User: The target is 7,8-dihydroneopterin aldolase from Flavobacteriales.

Target sequence: MTGHRIDVLGQRFYSNHGCLPEEAVIGQEYLVNVRIWVDLTPSAESDDLDQTVDYVDVHRICAREMAIRSKLVEHVAGRILKALRAELPLTNAIDRIEVEITKFAPPIGGDCDRIAVTLQG

Starting minibinder: RVSRRRIRRQERNIRRVYRHQREQGNPKSESEIFAILALFFRRVLGADASDEEAEALARRVMAQ

Structure prediction before any mutation:
Amino acid sequence: MTGHRIDVLGQRFYSNHGCLPEEAVIGQEYLVNVRIWVDLTPSAESDDLDQTVDYVDVHRICAREMAIRSKLVEHVAGRILKALRAELPLTNAIDRIEVEITKFAPPIGGDCDRIAVTLQG
Amino acid sequence: RVSRRRIRRQERNIRRVYRHQREQGNPKSESEIFAILALFFRRVLGADASDEEAEALARRVMAQ
Repeated sequence: MTGHRIDVLGQRFYSNHGCLPEEAVIGQEYLVNVRIWVDLTPSAESDDLDQTVDYVDVHRICAREMAIRSKLVEHVAGRILKALRAELPLTNAIDRIEVEITKFAPPIGGDCDRIAVTLQG
Repeated sequence: RVSRRRIRRQERNIRRVYRHQREQGNPKSESEIFAILALFFRRVLGADASDEEAEALARRVMAQ
């Protein structure tokens, strides 16, 4: 593992995840951060897009999965992680992927701005 | 009440979501949306908000 990483941060979505009926109708604001550990030496030397992870692909996968309602935030995070592993062109060169999903204004009845869930794999 | 900062933060967040939902089109009537939004505010604020306070917040969000 080289420690090299591509981060796709602050991807904003308006989605209807959650267990409450009002969440299914009104929805909430979410952010998705994806961090991908992959050796960037080849693309740093060659300037060749085919030798790196295309963050356009990462965003497309995140957008697709965030549009499909899940009850649990970790469930949609799991779908994103699985889809990234299955669909990115350089998957065998990727050491690790981290998916962090933040939910704003969680309906928990306390003074809490947001909750976040992070999965790795 | 004592949590004005908390209420203002949550109102801002929910207003952004409400505006997005309006842009996407919502088949429910204005009164149905009001009822759902007031209930959502009660869920977010919990014991710190009365029904009347939640309804007032819902009206403020929808007026914008």

All structures and binding changes here are computed, not measured, and reflect how a structure prediction model rates each variant's interface.

What do R6M and R9P do together in the binder's first helix?

Expert: Predicted binding is unchanged, so the starting design remains the parent. In it, Arg6 hydrogen-bonds to the backbone of target Gly110, and Arg9 forms salt bridges with target Asp111 and Asp113. The variant gives up both charges and puts a proline in a helix. It cannot be placed reliably on the target, and the contacts do not explain why it fares no worse.

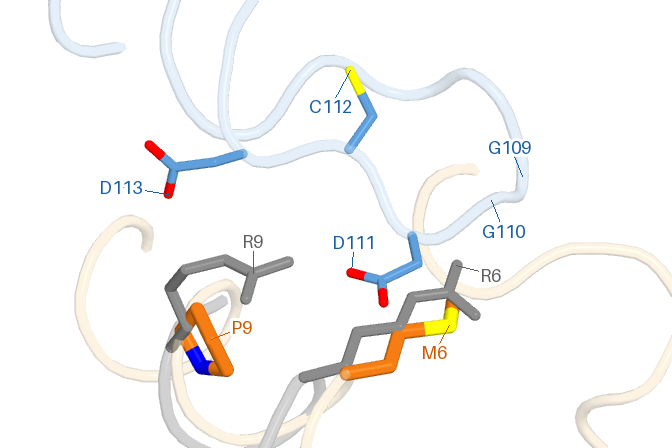
R6M and R9P beside target Gly110, Asp111 and Asp113, with old side chains gray, new ones orange and target residues blue. Only one of the repeated predictions is pictured each time, with dashes for its possible hydrogen bonds; only those that persist from model to model count as bonds in the text.

User: What about R43Y, in the second helix?

Expert: This leaves predicted binding about the same, and the parent stays. Like the arginine, Tyr43 lies against target Leu20, Glu22 and Pro107 and shares a backbone hydrogen bond with Gly109. The salt bridge to target Glu22 disappears, which suggests it is dispensable.

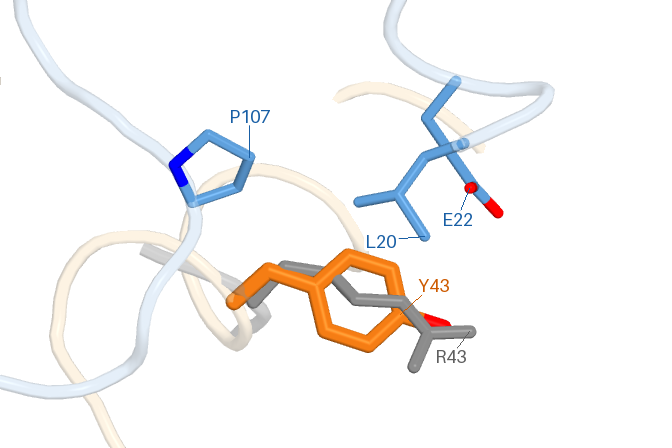
R43Y with target Leu20, Glu22 and Pro107.

User: How does I14V with L39F fare?

Expert: Predicted binding is reduced, and both changes are dropped. In the parent, Ile14 on the first helix only grazes target Ala105, while Leu39 on the second rests against target Glu22. With no dependable model of the new complex, either the smaller valine or the bulkier phenylalanine could be responsible.

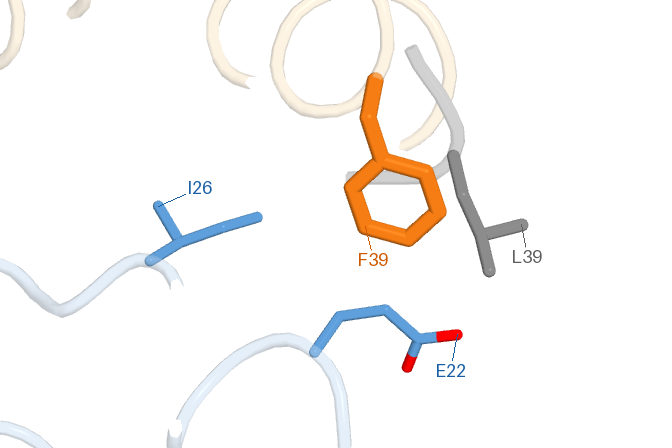
L39F near target Glu22 and Ile26.

User: And R6G, L37E and L39S together?

Expert: They reduce predicted binding and are not kept. Arg6 had reached target Gly110 and Asp111, Leu37 had covered target Ile26, and Leu39 had met target Glu22. Glutamate is a poor partner for isoleucine, and glycine tends to loosen helices, but the variant's placement is uncertain and no single cause can be assigned.

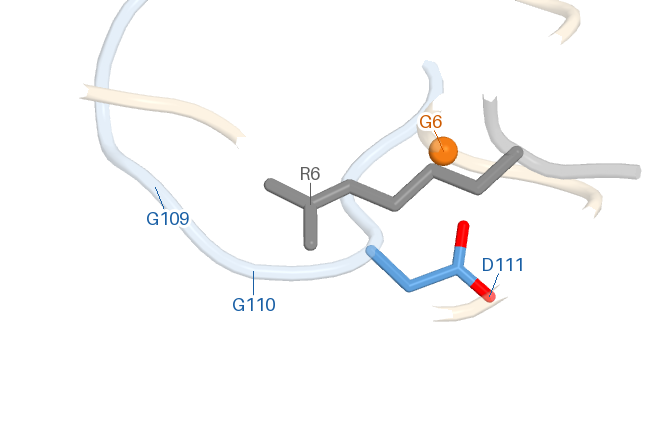
R6G beside target Gly109, Gly110 and Asp111.

User: What happens with I14Q and V17T in the first helix?

Expert: Predicted binding is improved, and this variant becomes the parent. Where Ile14 hardly reached the target, Gln14 lies against target Ile26 and hydrogen-bonds to the Gly27 backbone. Thr17 keeps valine's contacts with target Tyr14, Gly27 and Gln28, but loses Ile26 and Glu29.

Elsewhere, binder Arg5 gains a salt bridge to target Asp111, while binder Arg6 and Gln10 lose hydrogen bonds to the target backbone. An amide pairing with exposed backbone is a plausible source of the gain, though the two changes are not separated.

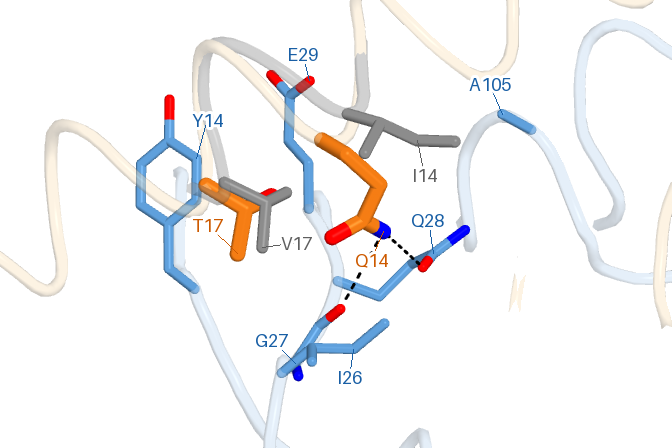
I14Q and V17T among target Tyr14, Ile26, Gly27, Gln28, Glu29 and Ala105.

User: What does R43L do on this parent?

Expert: It sharply reduces predicted binding, so Arg43 stays. The arginine here touches target Leu20 and pairs with Glu22. Leucine offers that acid nothing polar, which may matter, but the variant has no trustworthy pose. Losing the salt bridge seems an incomplete explanation, since tyrosine lost it harmlessly in the earlier parent.

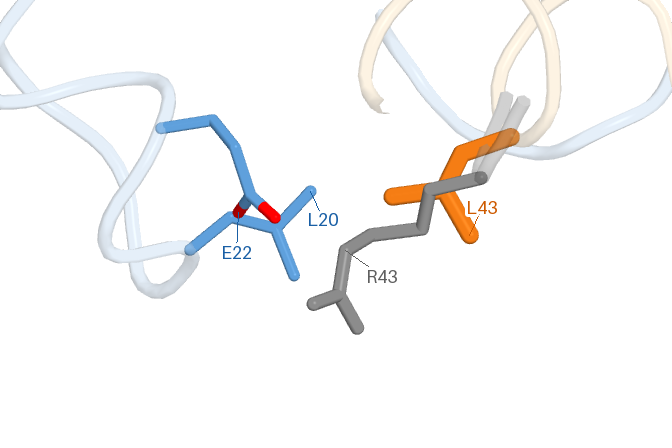
R43L with target Leu20 and Glu22.

User: How about R5K with Q14L?

Expert: Predicted binding is greatly reduced, and the parent stands. Lysine keeps the charge that Arg5 uses to pair with target Asp111, whereas leucine cannot reproduce the hydrogen bond from Gln14 to target Gly27. Chemistry therefore casts more suspicion on Q14L, but the changes come together and the new contacts are unresolved.

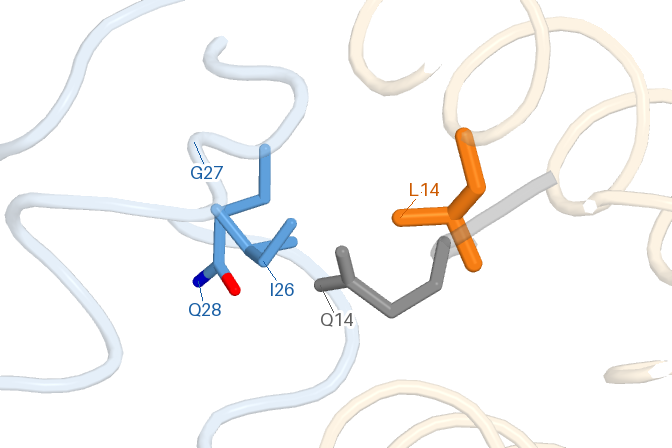
Q14L near target Ile26, Gly27 and Gln28.

User: What comes of Q14R, F40Y and R43T?

Expert: The combination reduces predicted binding and is set aside. It replaces the amide that meets target Gly27, adds a hydroxyl to the second-helix ring lying against target Glu22, Ile26 and Pro107, and removes the salt bridge to Glu22. The prediction settles on no clear arrangement that would tell these effects apart.

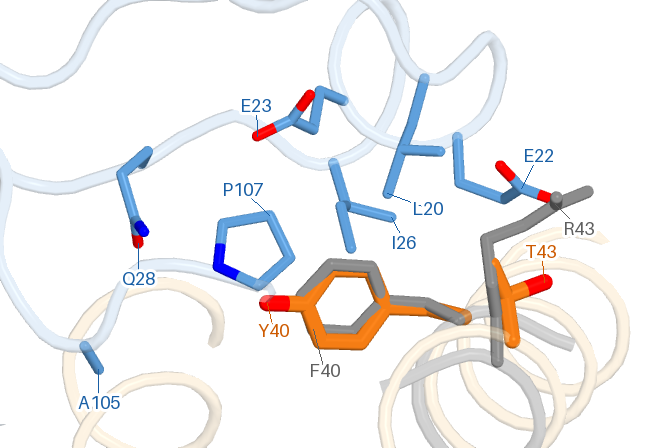
F40Y and R43T with target Leu20, Glu22, Ile26 and Pro107.

User: And R43T alone?

Expert: Predicted binding is essentially unchanged, and the parent keeps its arginine. Thr43 still touches target Leu20 without the salt bridge to Glu22. The previous loss therefore probably involves Q14R or F40Y. Arginine, tyrosine and threonine all have a polar group that leucine lacks, which may suit a position next to an acid.

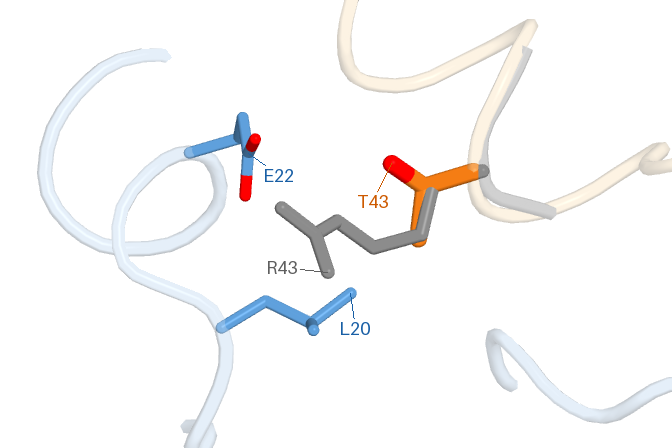
R43T beside target Leu20 and Glu22.

User: What about R9M, Q21N and F40H?

Expert: Together they leave predicted binding much reduced, so the variant is dropped. Methionine cannot make Arg9's salt bridges to target Asp111 and Asp113. Asparagine shortens Gln21, which hydrogen-bonds to the backbone of target Val25 and Ile26. Histidine puts a more polar ring where Phe40 meets target Ile26 and Pro107. How the variant would sit is unclear, and any of these could contribute.

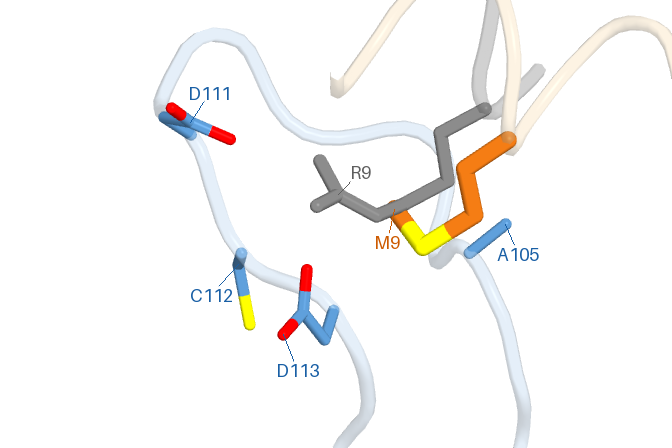
R9M with target Ala105, Asp111, Cys112 and Asp113.

User: What does Q21N do by itself?

Expert: It improves predicted binding and is carried forward. From the first helix, Asn21 keeps the hydrogen bond to the backbone of target Ile26 and gives up the one to Val25. The contacts alone do not explain the gain, though a shorter amide may have less flexibility to lose on binding. The preceding loss now points toward R9M, F40H or both.

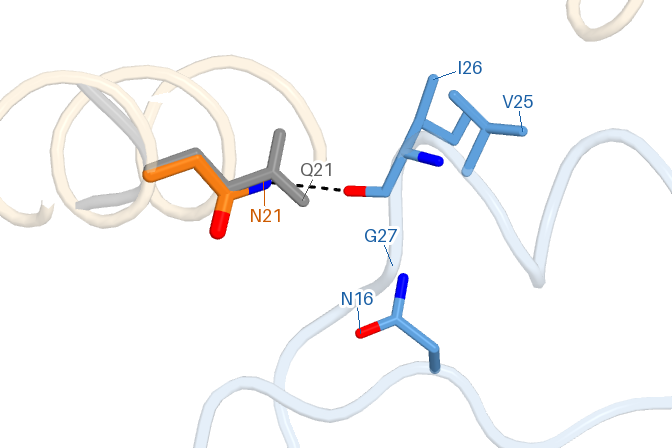
Q21N near target Val25, Ile26 and Gly27.

User: How do R9D, I36V and F40I fare?

Expert: Predicted binding is strongly reduced, and none is kept. Asp9 loses the salt bridges to target Asp111 and Asp113 and brings its own negative charge close to Asp113. On the second helix, Val36 retains isoleucine's contacts with target Glu22, Val25 and Ile26, but Ile40 no longer reaches target Leu20 or Pro107 as the ring did. Charge repulsion and thinner nonpolar contact are both plausible causes.

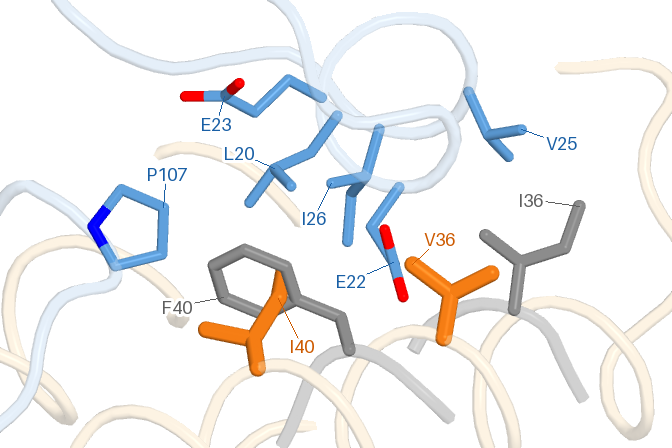
I36V and F40I with target Leu20, Glu22, Val25, Ile26 and Pro107.

User: What is the effect of L39D?

Expert: There is a large reduction in predicted binding, so Leu39 stays. The leucine rests against target Glu22, and aspartate would put one acid beside another while also being a weaker helix former. This is an inference, since the variant's position on the target is poorly defined.

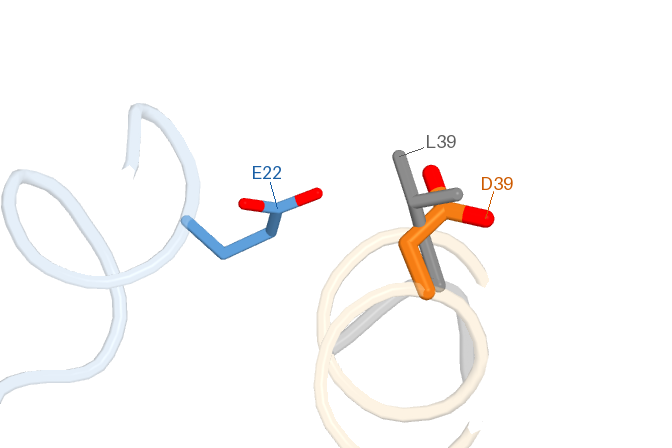
L39D beside target Glu22.

User: And Q14G, R16A and H20R, all in the first helix?

Expert: Predicted binding is heavily reduced, and the parent is retained. Gly14 loses glutamine's hold on target Ile26 and Gly27. Ala16 escapes a nearby like charge, target Arg12, but forfeits the salt bridge to target Glu29 and only brushes target Tyr14. Arg20 finds no lasting partner where His20 lay against that tyrosine. The binder shifts as a whole, plausibly because several neighboring supports go at once.

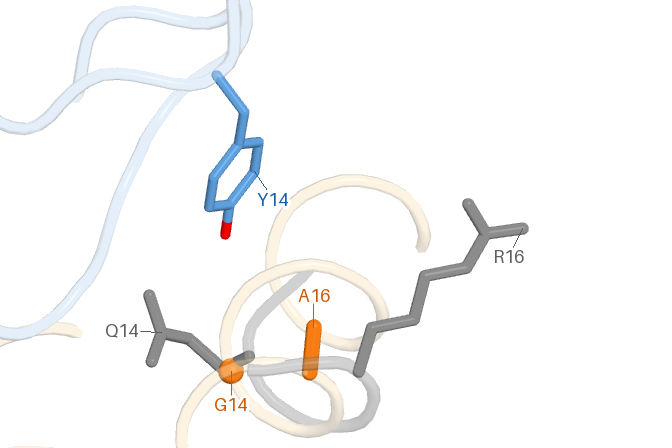
Q14G and R16A near target Tyr14, with the old binder laid onto the new pose.

User: What about Q14E alone?

Expert: This reduces predicted binding, and Gln14 is kept. Glu14 only skims target Ile26, Gly27 and Gln28, and the hydrogen bond to the Gly27 backbone is gone. Glutamate has nearly glutamine's shape but is charged and lacks its hydrogen-bond donor, so the neutral amide appears to be what this site favors.

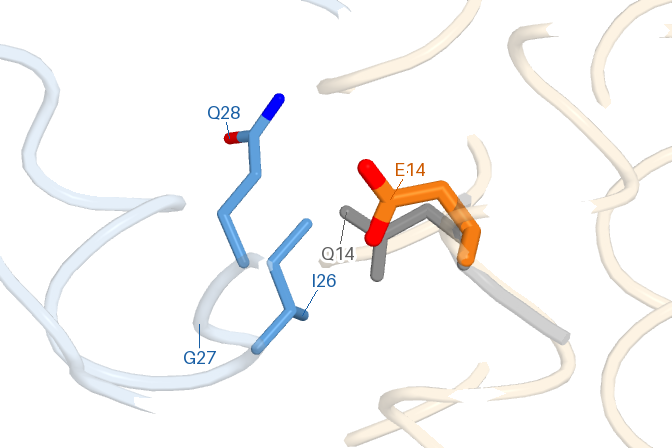
Q14E with target Ile26, Gly27 and Gln28.

User: How does L39K compare with the parent?

Expert: Predicted binding holds level, so the change is not adopted. Lys39 lies along target Glu22 as leucine does and adds a salt bridge to it, while binder Gln10 loses a hydrogen bond to the backbone of target Pro106. The new charge pair may only just repay the cost of shedding water.

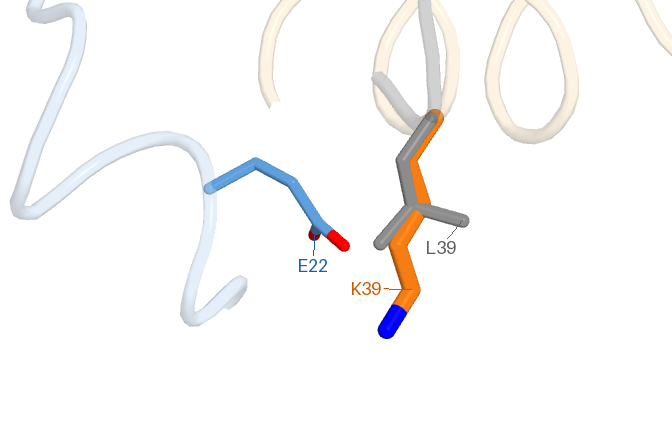
L39K next to target Glu22.

User: And L39Y?

Expert: With tyrosine, predicted binding is greatly reduced, and Leu39 again stays. No reliable structure shows what replaces the leucine's contact with target Glu22. A bulky ring may fit less well than the flexible chains of leucine or lysine, which would agree with the earlier variant containing L39F.

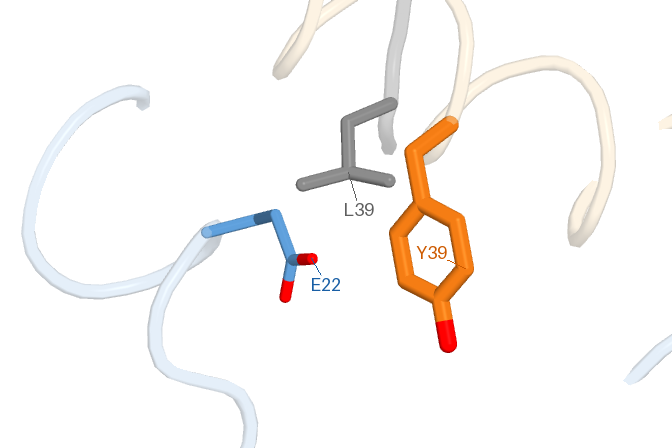
L39Y near target Glu22.

User: What does R6L do?

Expert: Predicted binding is reduced, and the change is discarded. In this parent, Arg6 hydrogen-bonds to the backbone of target Ile108 and touches Gly109 and Asp111. Leu6 keeps only the Asp111 contact, and binder Arg5 and Arg9 both lose their salt bridges to that residue. Binder Val2 and Ser3 gain contacts, but apparently too little to offset the lost polar bonds.

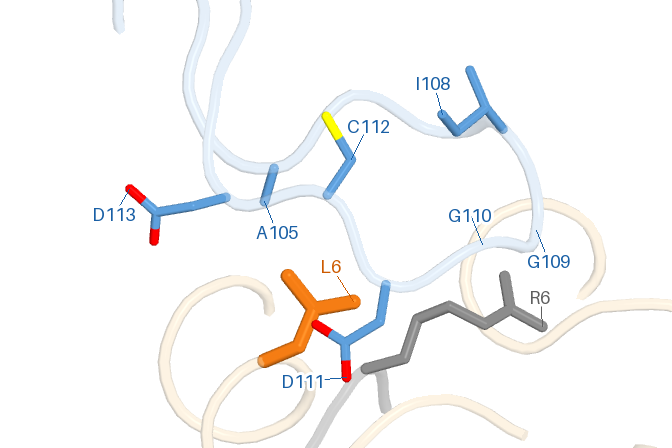
R6L among target Ile108, Gly109, Gly110 and Asp111.

User: What happens with R6E, N13S and K28H?

Expert: Predicted binding is greatly improved, and the variant becomes the parent. Glu6 trades the hydrogen bond to target Ile108 for one to the Cys112 backbone, and lies against target Gly110 and Asp111 despite the like charge. Further along the first helix, Asn13 had rested on target Ala105, whereas Ser13 has only glancing contact with target Gln28, Phe104 and Ala105. In the binder's loop, His28 touches target Val25 as lysine did.

Binder Val2 also gains contact with target Gly109, and binder Ser3 hydrogen-bonds to target Asp111. The start of the binder may settle better against this target loop, but none of the three changes can be credited alone.

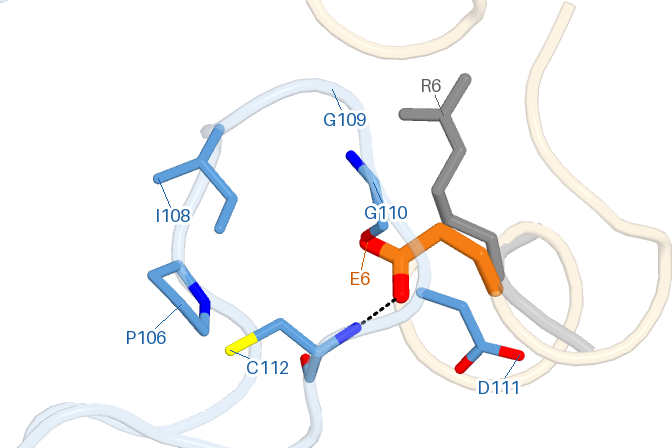
R6E with target Ile108, Gly109, Gly110, Asp111 and Cys112.

User: Which design comes out best overall, and what does this target want from a binder?

Expert: The best is that last variant, which carries R6E, N13S, I14Q, V17T, Q21N and K28H. Its predicted binding is greatly improved over the start, and its interface is modelled with confidence.

Final sequence: RVSRREIRRQERSQRRTYRHNREQGNPHSESEIFAILALFFRRVLGADASDEEAEALARRVMAQ

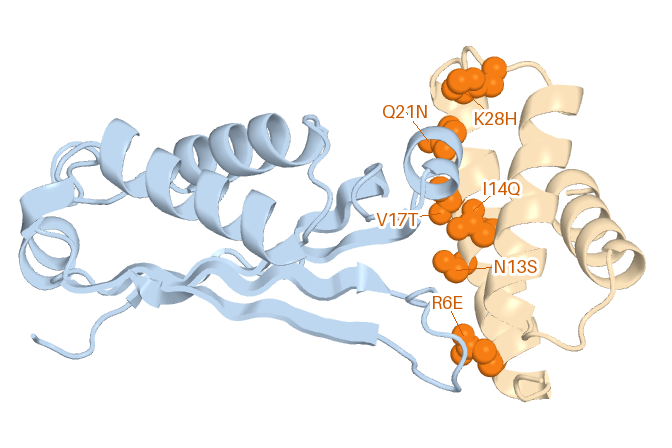
The whole final complex, with the target pale blue, the binder pale orange and side chains that differ from the start as orange spheres.

The predictions favor neutral amides that reach the target's backbone at Ile26 and Gly27. At binder position 14, glutamine does better than glutamate, and at 21, asparagine does better than glutamine. Nearby, binder Thr17 and His20 lie against target Tyr14, and binder Arg16 pairs with target Glu29, though none of these is tested alone.

At target Asp111 and Asp113, the favored designs offer salt bridges from binder Arg5 and Arg9, although an early variant lacking Arg9 fares no worse than its parent. Binder position 6 seems to suit a polar side chain that can hydrogen-bond to the target loop's backbone, and it need not be positive.

On the binder's second helix, the predictions favor keeping nonpolar Ile36, Leu37, Phe40 and Val44 over the target patch of Leu20, Val25, Ile26 and Pro107. Every variant replacing Phe40 has reduced predicted binding, always alongside other changes. Beside target Glu22, binder position 39 accepts leucine or lysine, and position 43 accepts arginine, tyrosine or threonine, with no evident reward for a salt bridge.

The predictions argue against aspartate or tyrosine at binder position 39, leucine at 6 or 43, giving up the amide at 14 and, less certainly, an acid at 9.